Student: The target is a GntR family transcriptional regulator from Thermotogota.

Target sequence: MMSSSILTKRNKERKMKIDRNHCVIVQYYSEVIALWFRIDFHSSKPIYEQIKEKIKLLILSGKLKEGDFVPSIRSLAEDLGVNLNTVARAYRELVQEGVLEVKRGEGYIVSRVNRGKFQAQLEEKLKKMLEDCKKAKIPLERVLKLAEEVYRGDE

Starting minibinder: QFELMYQILKFFKDESGETKKLAKEMFDKIKKFEKEGASEEEEKEIFEEFPEVMKKIIEIKKKNQ

Co-folded model of the target and the binder:
């Protein structure tokens, strides 16, 4: 019969191996997420707002779903080359908005969200921009051509 | 135990070309091993192969950006 100290040592070794394997996979998760981020460091839009918008777009596109973990604040900050506090602010505000939720301390998961609300927010921003284009007397044909260029560029 | 791997691989589900192919092949391989009750040796092979597949996919994505 194996002693309890031998069984405890086996359990510790197995847990360490599982933790190491998980750690390797988590590193790739953050790197994959970052492929969909194109932070514009020269934009007038704050970096934390850009991060929030990118996460919402990943949710809207279906690449992030309810219950999915997002990368840790540290991992994402490293992969994007941004300050830790910038990512932390973005995550905190997404929790306040009901987009993310904290799971057991430091992990963050995608919350159950109303996708129609995100779409409506995008449509409202577009409408405001189009009103400005109209005031600047940009012809409708020009606006439609730009829209076509943007949508075709995603192919 | 492969849930995070599935989550990562699903990012490429709606892609095309080589990235979709590599992700689909890896996804199917993991699913087969999980269904058949993967041994510790098979699990080790998956954890060794997954990083190599991910390196290829990431390289392709970065090159096409």
């Amino acid at each position: 019969m194996m002693s309890s100290s031998i069984l405890t040592k086996r359990n510790k070794e197995r847990k360490m191996k599982i933790d190491r394997n998980h750690c390797v996979i988590v590193q790739y998760y953050s790197e994959v997420i970052a492929l969909w981020f194109r932070i514009d460091f020269h934009s007038s839009k704050p970096i934390y707002e850009q991060i929030k918008e990118k996460i919402k777009l990943l949710i809207l596109s279906g690449k992030l779903k309810e219950g999915d973990f997002v990368p840790s604040i540290r991992s994402l900050a490293e992969d994007l080359g941004v300050n830790l506090n910038t990512v932390a602010r973005a995550y905190r505000e997404l929790v306040q908005e009901g987009v993310l939720e904290v799971k057991r301390g430091e992990g963050y998961i995608v919350s159950r969200v109303n996708r129609g609300k995100f779409q409506a927010q995008l449509e409202e921003k577009l409408k405001k921009m189009l009103e400005d284009c109209k005031k600047a007397k940009i012809p409708l044909e020009r606006v439609l051509k730009l829209a076509e260029e943007v949508y075709r560029g995603d192919e | 135990q492969f849930e995070l791997m599935y989550q990562i691989l699903k990012f490429f589900k709606d892609e095309s070309g080589e990235t979709k192919k590599l992700a689909k092949e890896m996804f199917d391989k993991i699913k087969k091993f999980e269904k058949e009750g993967a041994s510790e040796e098979e699990e080790k092979e998956i954890f060794e192969e997954f990083p190599e597949v991910m390196k290829k996919i990431i390289e392709i994505k970065k090159k096409n950006q």

Every verdict on binding comes from scoring predicted structures, so neither structures nor outcomes are measured.

What happens on mutating the binder's phenylalanine 11 to valine, lysine 55 to phenylalanine and glutamine 65 to aspartate?

Tutor: Predicted binding is greatly reduced, and the variant has no reliable placement. In the starting design, our baseline, Phe11 nestles among the target's Tyr29, Val32, Ile33, Trp36, Lys63 and Leu64. Valine probably underfills that site, though the other mutations may disturb contacts with target Tyr28 and Leu35.

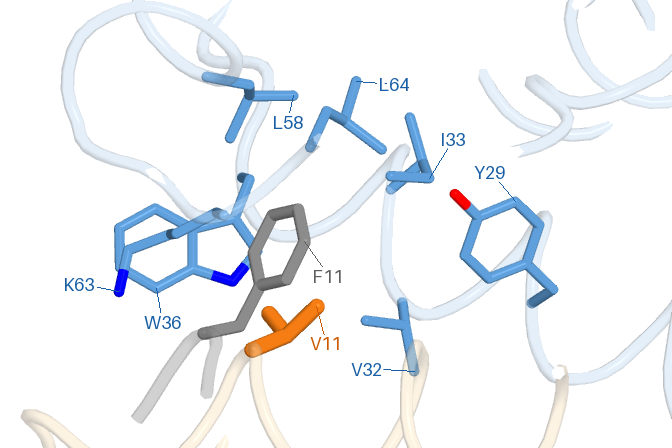
Phenylalanine 11 (gray) to valine (orange), with target residues including Tyr29, Trp36 and Leu64 in blue. Each close-up shows one of several predicted models, with close polar atoms joined by dashes; the text counts only contacts that most of the models share.

Student: What about phenylalanine 11 to tyrosine, glutamate 40 to aspartate and phenylalanine 47 to tyrosine?

Tutor: The modelled interface deteriorates sharply, leaving the pose uncertain. Binder Phe11 occupies a largely nonpolar site, and Phe47 lies against target Asn21 and Ile25. Burying a hydroxyl without a partner could be costly at either, but no mutation can be singled out.

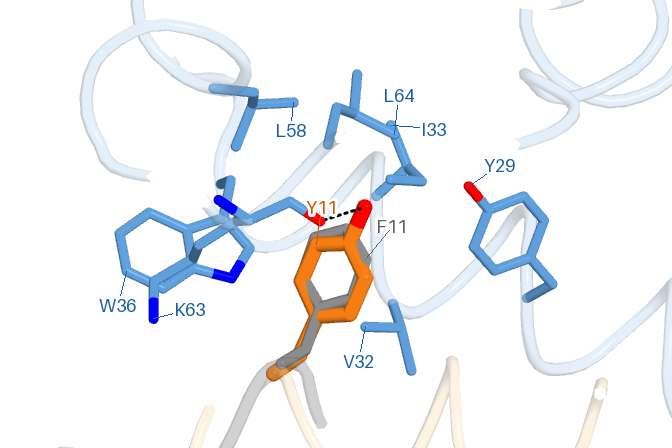
Phenylalanine 11 to tyrosine, amid target Val32, Ile33, Trp36 and Leu58.

Student: And glutamine 1 to tyrosine, phenylalanine 12 to tryptophan and glutamine 65 to asparagine?

Tutor: The predicted effect is strongly negative, with no dependable complex. Binder Phe12, in the first helix, rests on target Val32 and Trp36, where tryptophan may be too bulky. The mutations at the chain ends could also contribute.

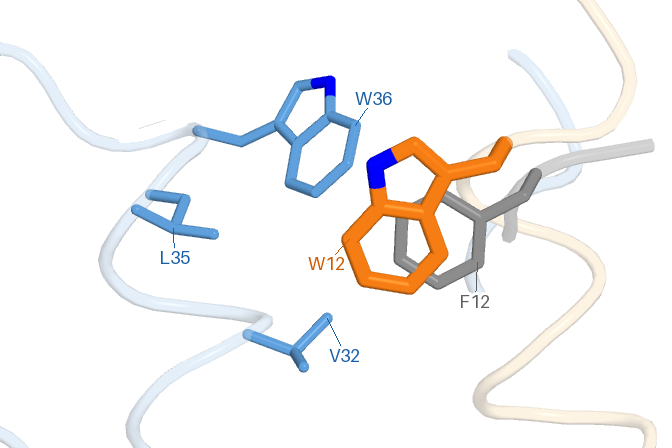
Phenylalanine 12 to tryptophan, beside target Val32, Leu35 and Trp36.

Student: How do methionine 54 to valine and isoleucine 58 to arginine fare?

Tutor: They are predicted to impair binding severely. In the baseline's third helix, both residues touch target Tyr28, and Ile58 also meets target Glu31 and Leu35. The variant cannot be placed with confidence; shortening one side chain and charging the other plausibly spoils this hydrophobic patch.

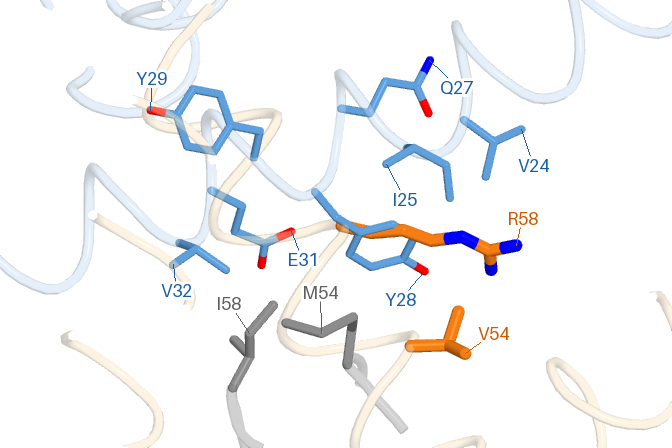
Methionine 54 to valine and isoleucine 58 to arginine, overlaid on the baseline pose near target Tyr28 and Glu31.

Student: What of leucine 4 to methionine, isoleucine 8 to arginine and phenylalanine 47 to leucine?

Tutor: Predicted binding falls steeply, and no convincing pose emerges. All three original residues gather around target Ile25, with Ile8 also against target Tyr29 and Val32. Arginine's charge on that greasy surface is a reasonable suspect, though it is not tested alone.

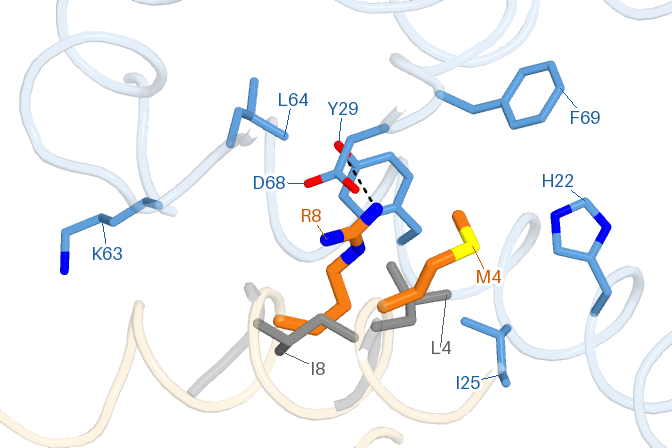
Isoleucine 8 to arginine and leucine 4 to methionine, with target Ile25, Tyr29 and Asp68.

Student: And glutamine 7 to methionine, lysine 10 to arginine and proline 51 to alanine?

Tutor: The modelled interface improves, making this the new baseline. Where Lys10 had no lasting contact, Arg10 forms a salt bridge with target Asp68 and a hydrogen bond to the target's Lys63 backbone, despite lying against its positive Lys65. Met7 gives up glutamine's hydrogen bonds but stays against target Tyr29 and Asp68. Ala51 still touches target Tyr28 and may suit a helix better than proline. Elsewhere, binder Glu43 gains a salt bridge to target Arg14. The credit cannot be divided.

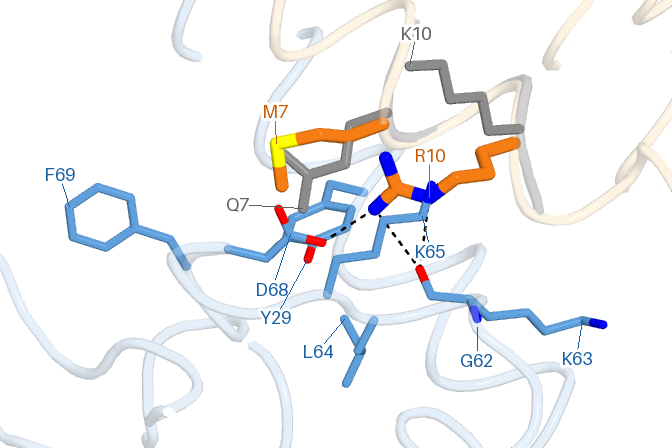
Glutamine 7 to methionine and lysine 10 to arginine, near target Tyr29, Lys63, Lys65 and Asp68.

Student: What follows from arginine 10 to tryptophan, glutamate 40 to isoleucine and alanine 51 to tyrosine?

Tutor: Predicted binding is much reduced, without a trustworthy pose. Neutral replacements cannot keep the salt bridges from Arg10 to target Asp68 and from Glu40 to target Arg14, and the new tyrosine may crowd target Tyr28.

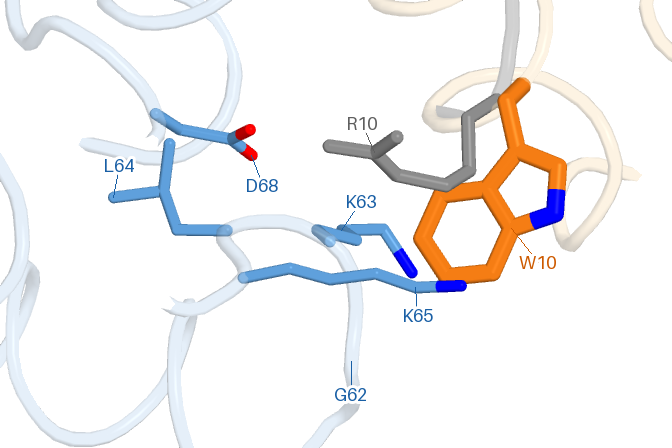
Arginine 10 to tryptophan, overlaid on the baseline pose by target Lys63, Lys65 and Asp68.

Student: How about leucine 4 to glutamate with glutamate 40 to lysine?

Tutor: The modelled interface deteriorates badly. Glu4 gains a hydrogen bond to target His22 but loses leucine's contacts with target Val26 and Tyr29. Binder positions 40 and 43 both lose their salt bridges to target Arg14, which Lys40 may repel.

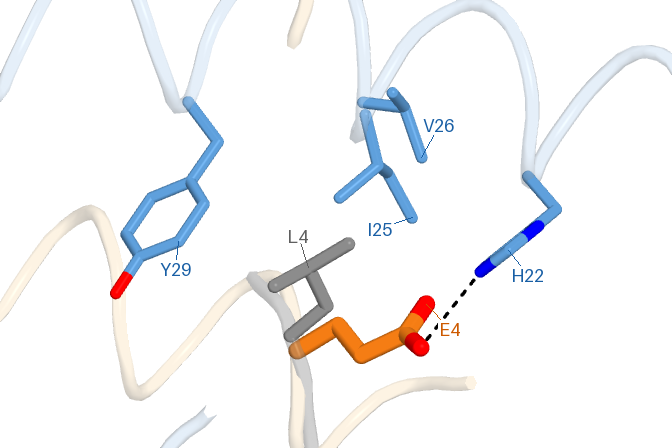
Leucine 4 to glutamate, with target His22, Ile25, Val26 and Tyr29.

Student: And serine 16 to histidine with phenylalanine 47 to lysine?

Tutor: This pair is predicted to impair binding greatly. Binder position 16, in a loop, hardly reaches the target either way. Lys47 still meets target Asn21 and Ile25 but loses Val24, and the binder's Glu43 salt bridge disappears. Trading a ring for a charge seems the likelier cause.

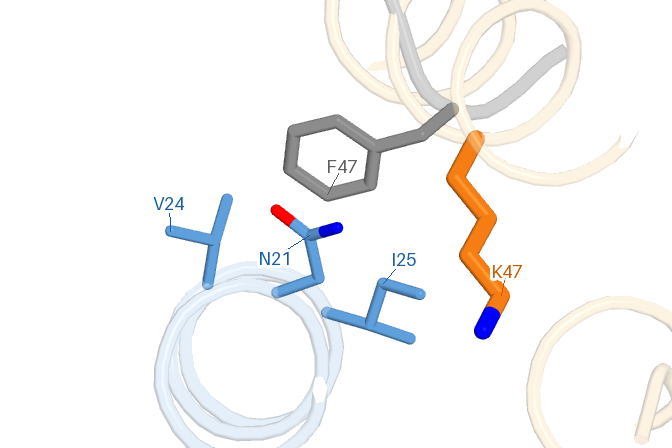
Phenylalanine 47 to lysine, beside target Asn21, Val24 and Ile25.

Student: What do methionine 5 to glutamate, lysine 55 to serine and lysine 62 to histidine do?

Tutor: Their predicted effect is very negative, and the binder's position becomes unclear. Baseline Lys62 pairs with target Glu31, a salt bridge that the shorter, mostly neutral histidine is unlikely to keep. Glu5 also puts a charge where methionine covered target Ile25, whereas Lys55 only grazed target Tyr28.

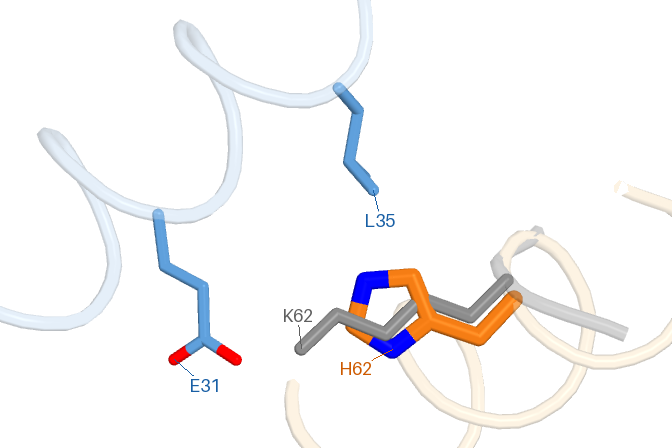
Lysine 62 to histidine, overlaid on the baseline pose near target Glu31 and Leu35.

Student: What about leucine 4 to asparagine and methionine 5 to phenylalanine?

Tutor: Predicted binding is reduced. Both new residues touch target Ile25, but Asn4 lacks leucine's reach to target Val26 and Tyr29, and binder Phe47 comes away from target Val24 and Ile25. Thinner nonpolar coverage overall may explain it.

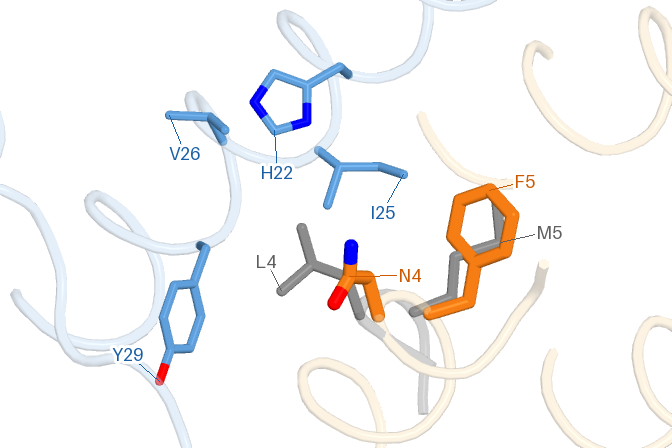
Leucine 4 to asparagine and methionine 5 to phenylalanine, with target Ile25, Val26 and Tyr29.

Student: And serine 16 to aspartate with alanine 51 to valine?

Tutor: Predicted binding is essentially unchanged, so the baseline stays. Val51 touches target Tyr28 as alanine did, and Asp16 finds no regular partner on the target.

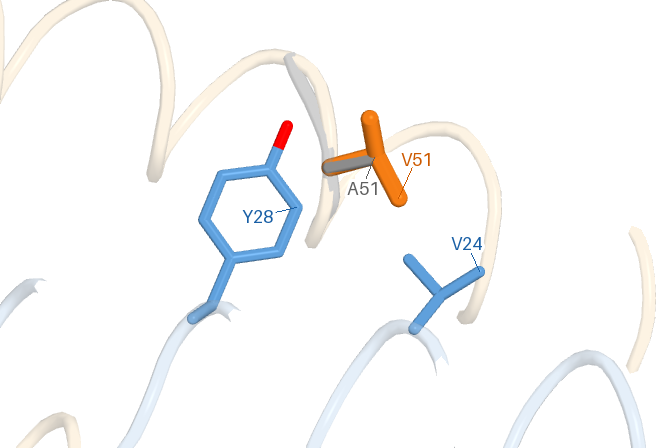
Alanine 51 to valine, near target Val24 and Tyr28.

Student: How does isoleucine 8 to threonine with lysine 44 to glutamine turn out?

Tutor: It is predicted to improve binding, and both mutations join the baseline. Gln44 makes a hydrogen bond to target Asn21, where lysine had no consistent contact. Thr8 keeps target Tyr29 and Val32 but loses Ile25 and Tyr28, while binder Phe11 leaves target Tyr29. The new bond may outweigh the lost packing, though neither mutation is isolated here.

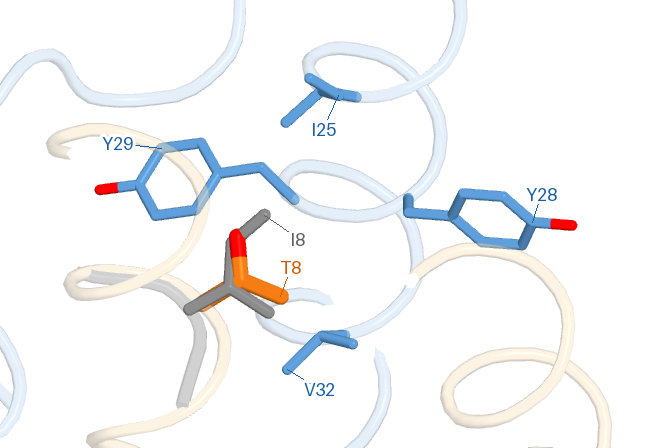
Isoleucine 8 to threonine, among target Ile25, Tyr28, Tyr29 and Val32.

Student: What of leucine 4 to phenylalanine and lysine 61 to leucine?

Tutor: The predicted effect is about neutral, and neither is kept. Phe4 exchanges target Ile25 for His22 and Phe69, and Leu61 meets target Leu35 as lysine did. Other gains and losses, including binder Phe12 leaving target Trp36, appear to cancel.

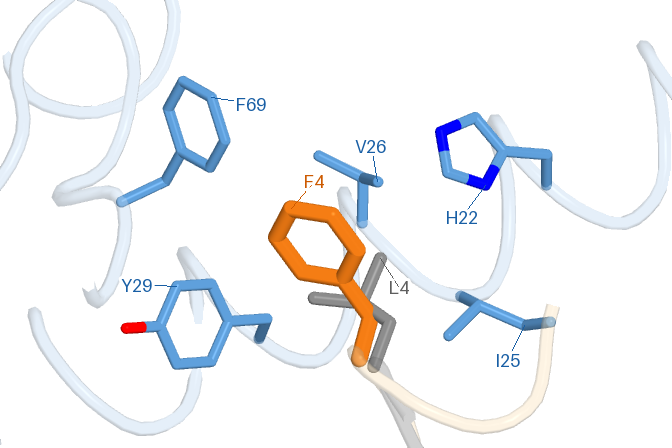
Leucine 4 to phenylalanine, with target His22, Val26, Tyr29 and Phe69.

Student: And glutamine 44 to lysine, lysine 61 to arginine and glutamine 65 to valine?

Tutor: The modelled interface deteriorates. Restoring Lys44 removes the hydrogen bond to target Asn21, while Arg61 adds contact with target Trp36 and Val65 remains peripheral. This supports a role for Gln44 without proving it.

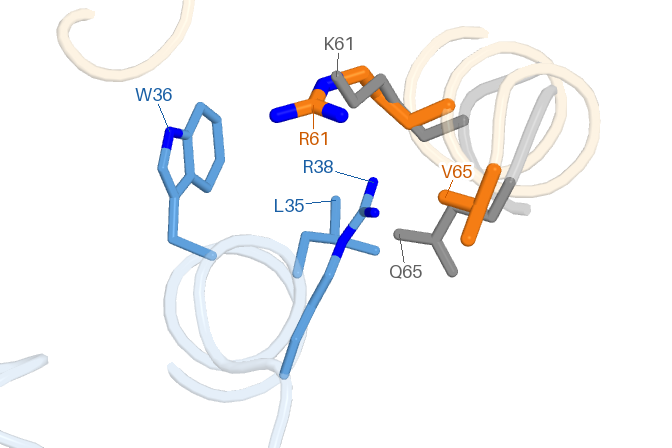
Lysine 61 to arginine and glutamine 65 to valine, near target Leu35, Trp36 and Arg38.

Student: What happens with phenylalanine 12 to tyrosine, glutamate 43 to aspartate and phenylalanine 50 to isoleucine?

Tutor: Predicted binding drops sharply, leaving no credible arrangement to inspect. In the baseline, Phe12 lies on target Val32 and Trp36, Glu43 pairs with target Arg14, and Phe50 covers target Ile25. An added hydroxyl, a shorter reach or a lost ring could each matter.

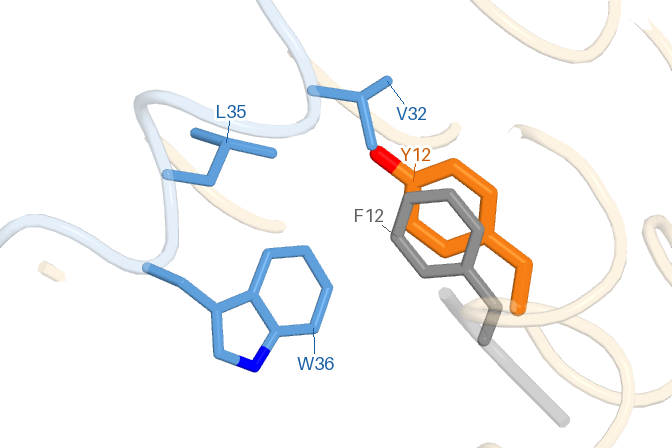
Phenylalanine 12 to tyrosine, overlaid on the baseline pose beside target Val32 and Trp36.

Student: How about glutamine 1 to methionine, leucine 4 to proline and isoleucine 57 to leucine?

Tutor: The predicted effect is positive, and this variant becomes the baseline. Pro4 keeps target Ile25 and trades Val26 and Tyr29 for Phe69, which binder Met7 now touches too. Proline is often tolerated near the start of a helix. However, Met1 only brushes target Ile25, Leu57 has no stable contact, and binder Glu3 approaches the similarly charged target Asp68, so the contacts do not fully explain the gain.

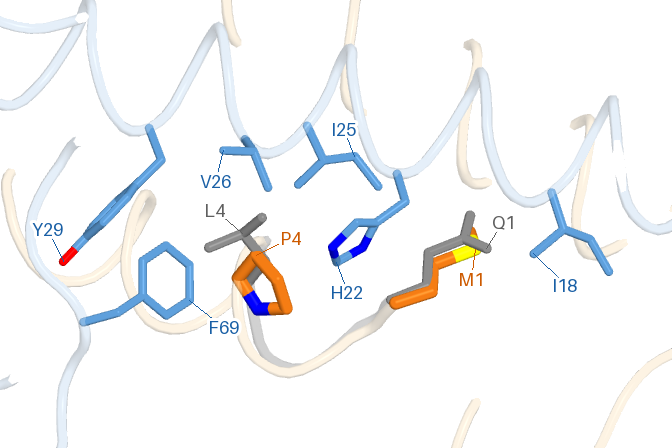
Leucine 4 to proline and glutamine 1 to methionine, with target Ile25, Tyr29 and Phe69.

Student: Which design is best overall?

Tutor: That latest baseline, whose modelled interface is confident and far better than the starting one.

Its sequence: MFEPMYMTLRFFKDESGETKKLAKEMFDKIKKFEKEGASEEEEQEIFEEFAEVMKKLIEIKKKNQ

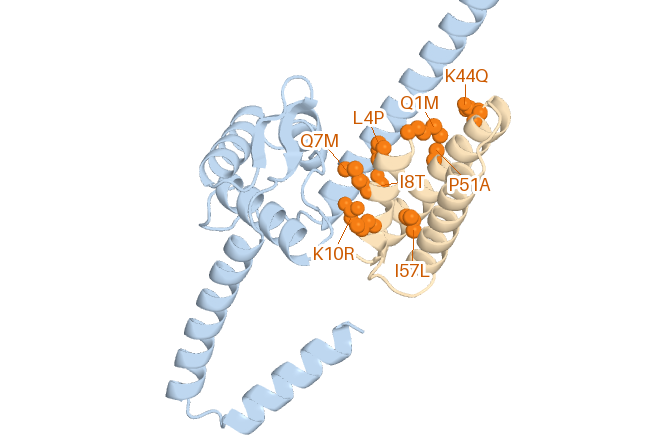
The final complex, with the target pale blue, the binder pale orange and side chains that differ from the start as orange spheres.

Student: What does this target want from a binder?

Tutor: The predictions favor nonpolar coverage of the target helix bearing Ile25, Tyr28, Tyr29, Val32, Leu35 and Trp36. The binder supplies it with rings at Phe11, Phe12, Phe47 and Phe50, supported by Met5, Met7, Met54 and Ile58. Its position 4 accepts proline, leucine or phenylalanine, position 8 threonine or isoleucine, and position 51 alanine or valine.

Around that core they favor matched polar partners: binder Arg10 with target Asp68, binder Glu40 with target Arg14, binder Gln44 with target Asn21, and binder Lys62 with target Glu31.

They disfavor variants that put charges at binder positions 4, 5, 8, 47 or 58, remove those polar pairs, or alter the core phenylalanines even modestly. Because the mutations come in groups, each preference for a single position remains an inference.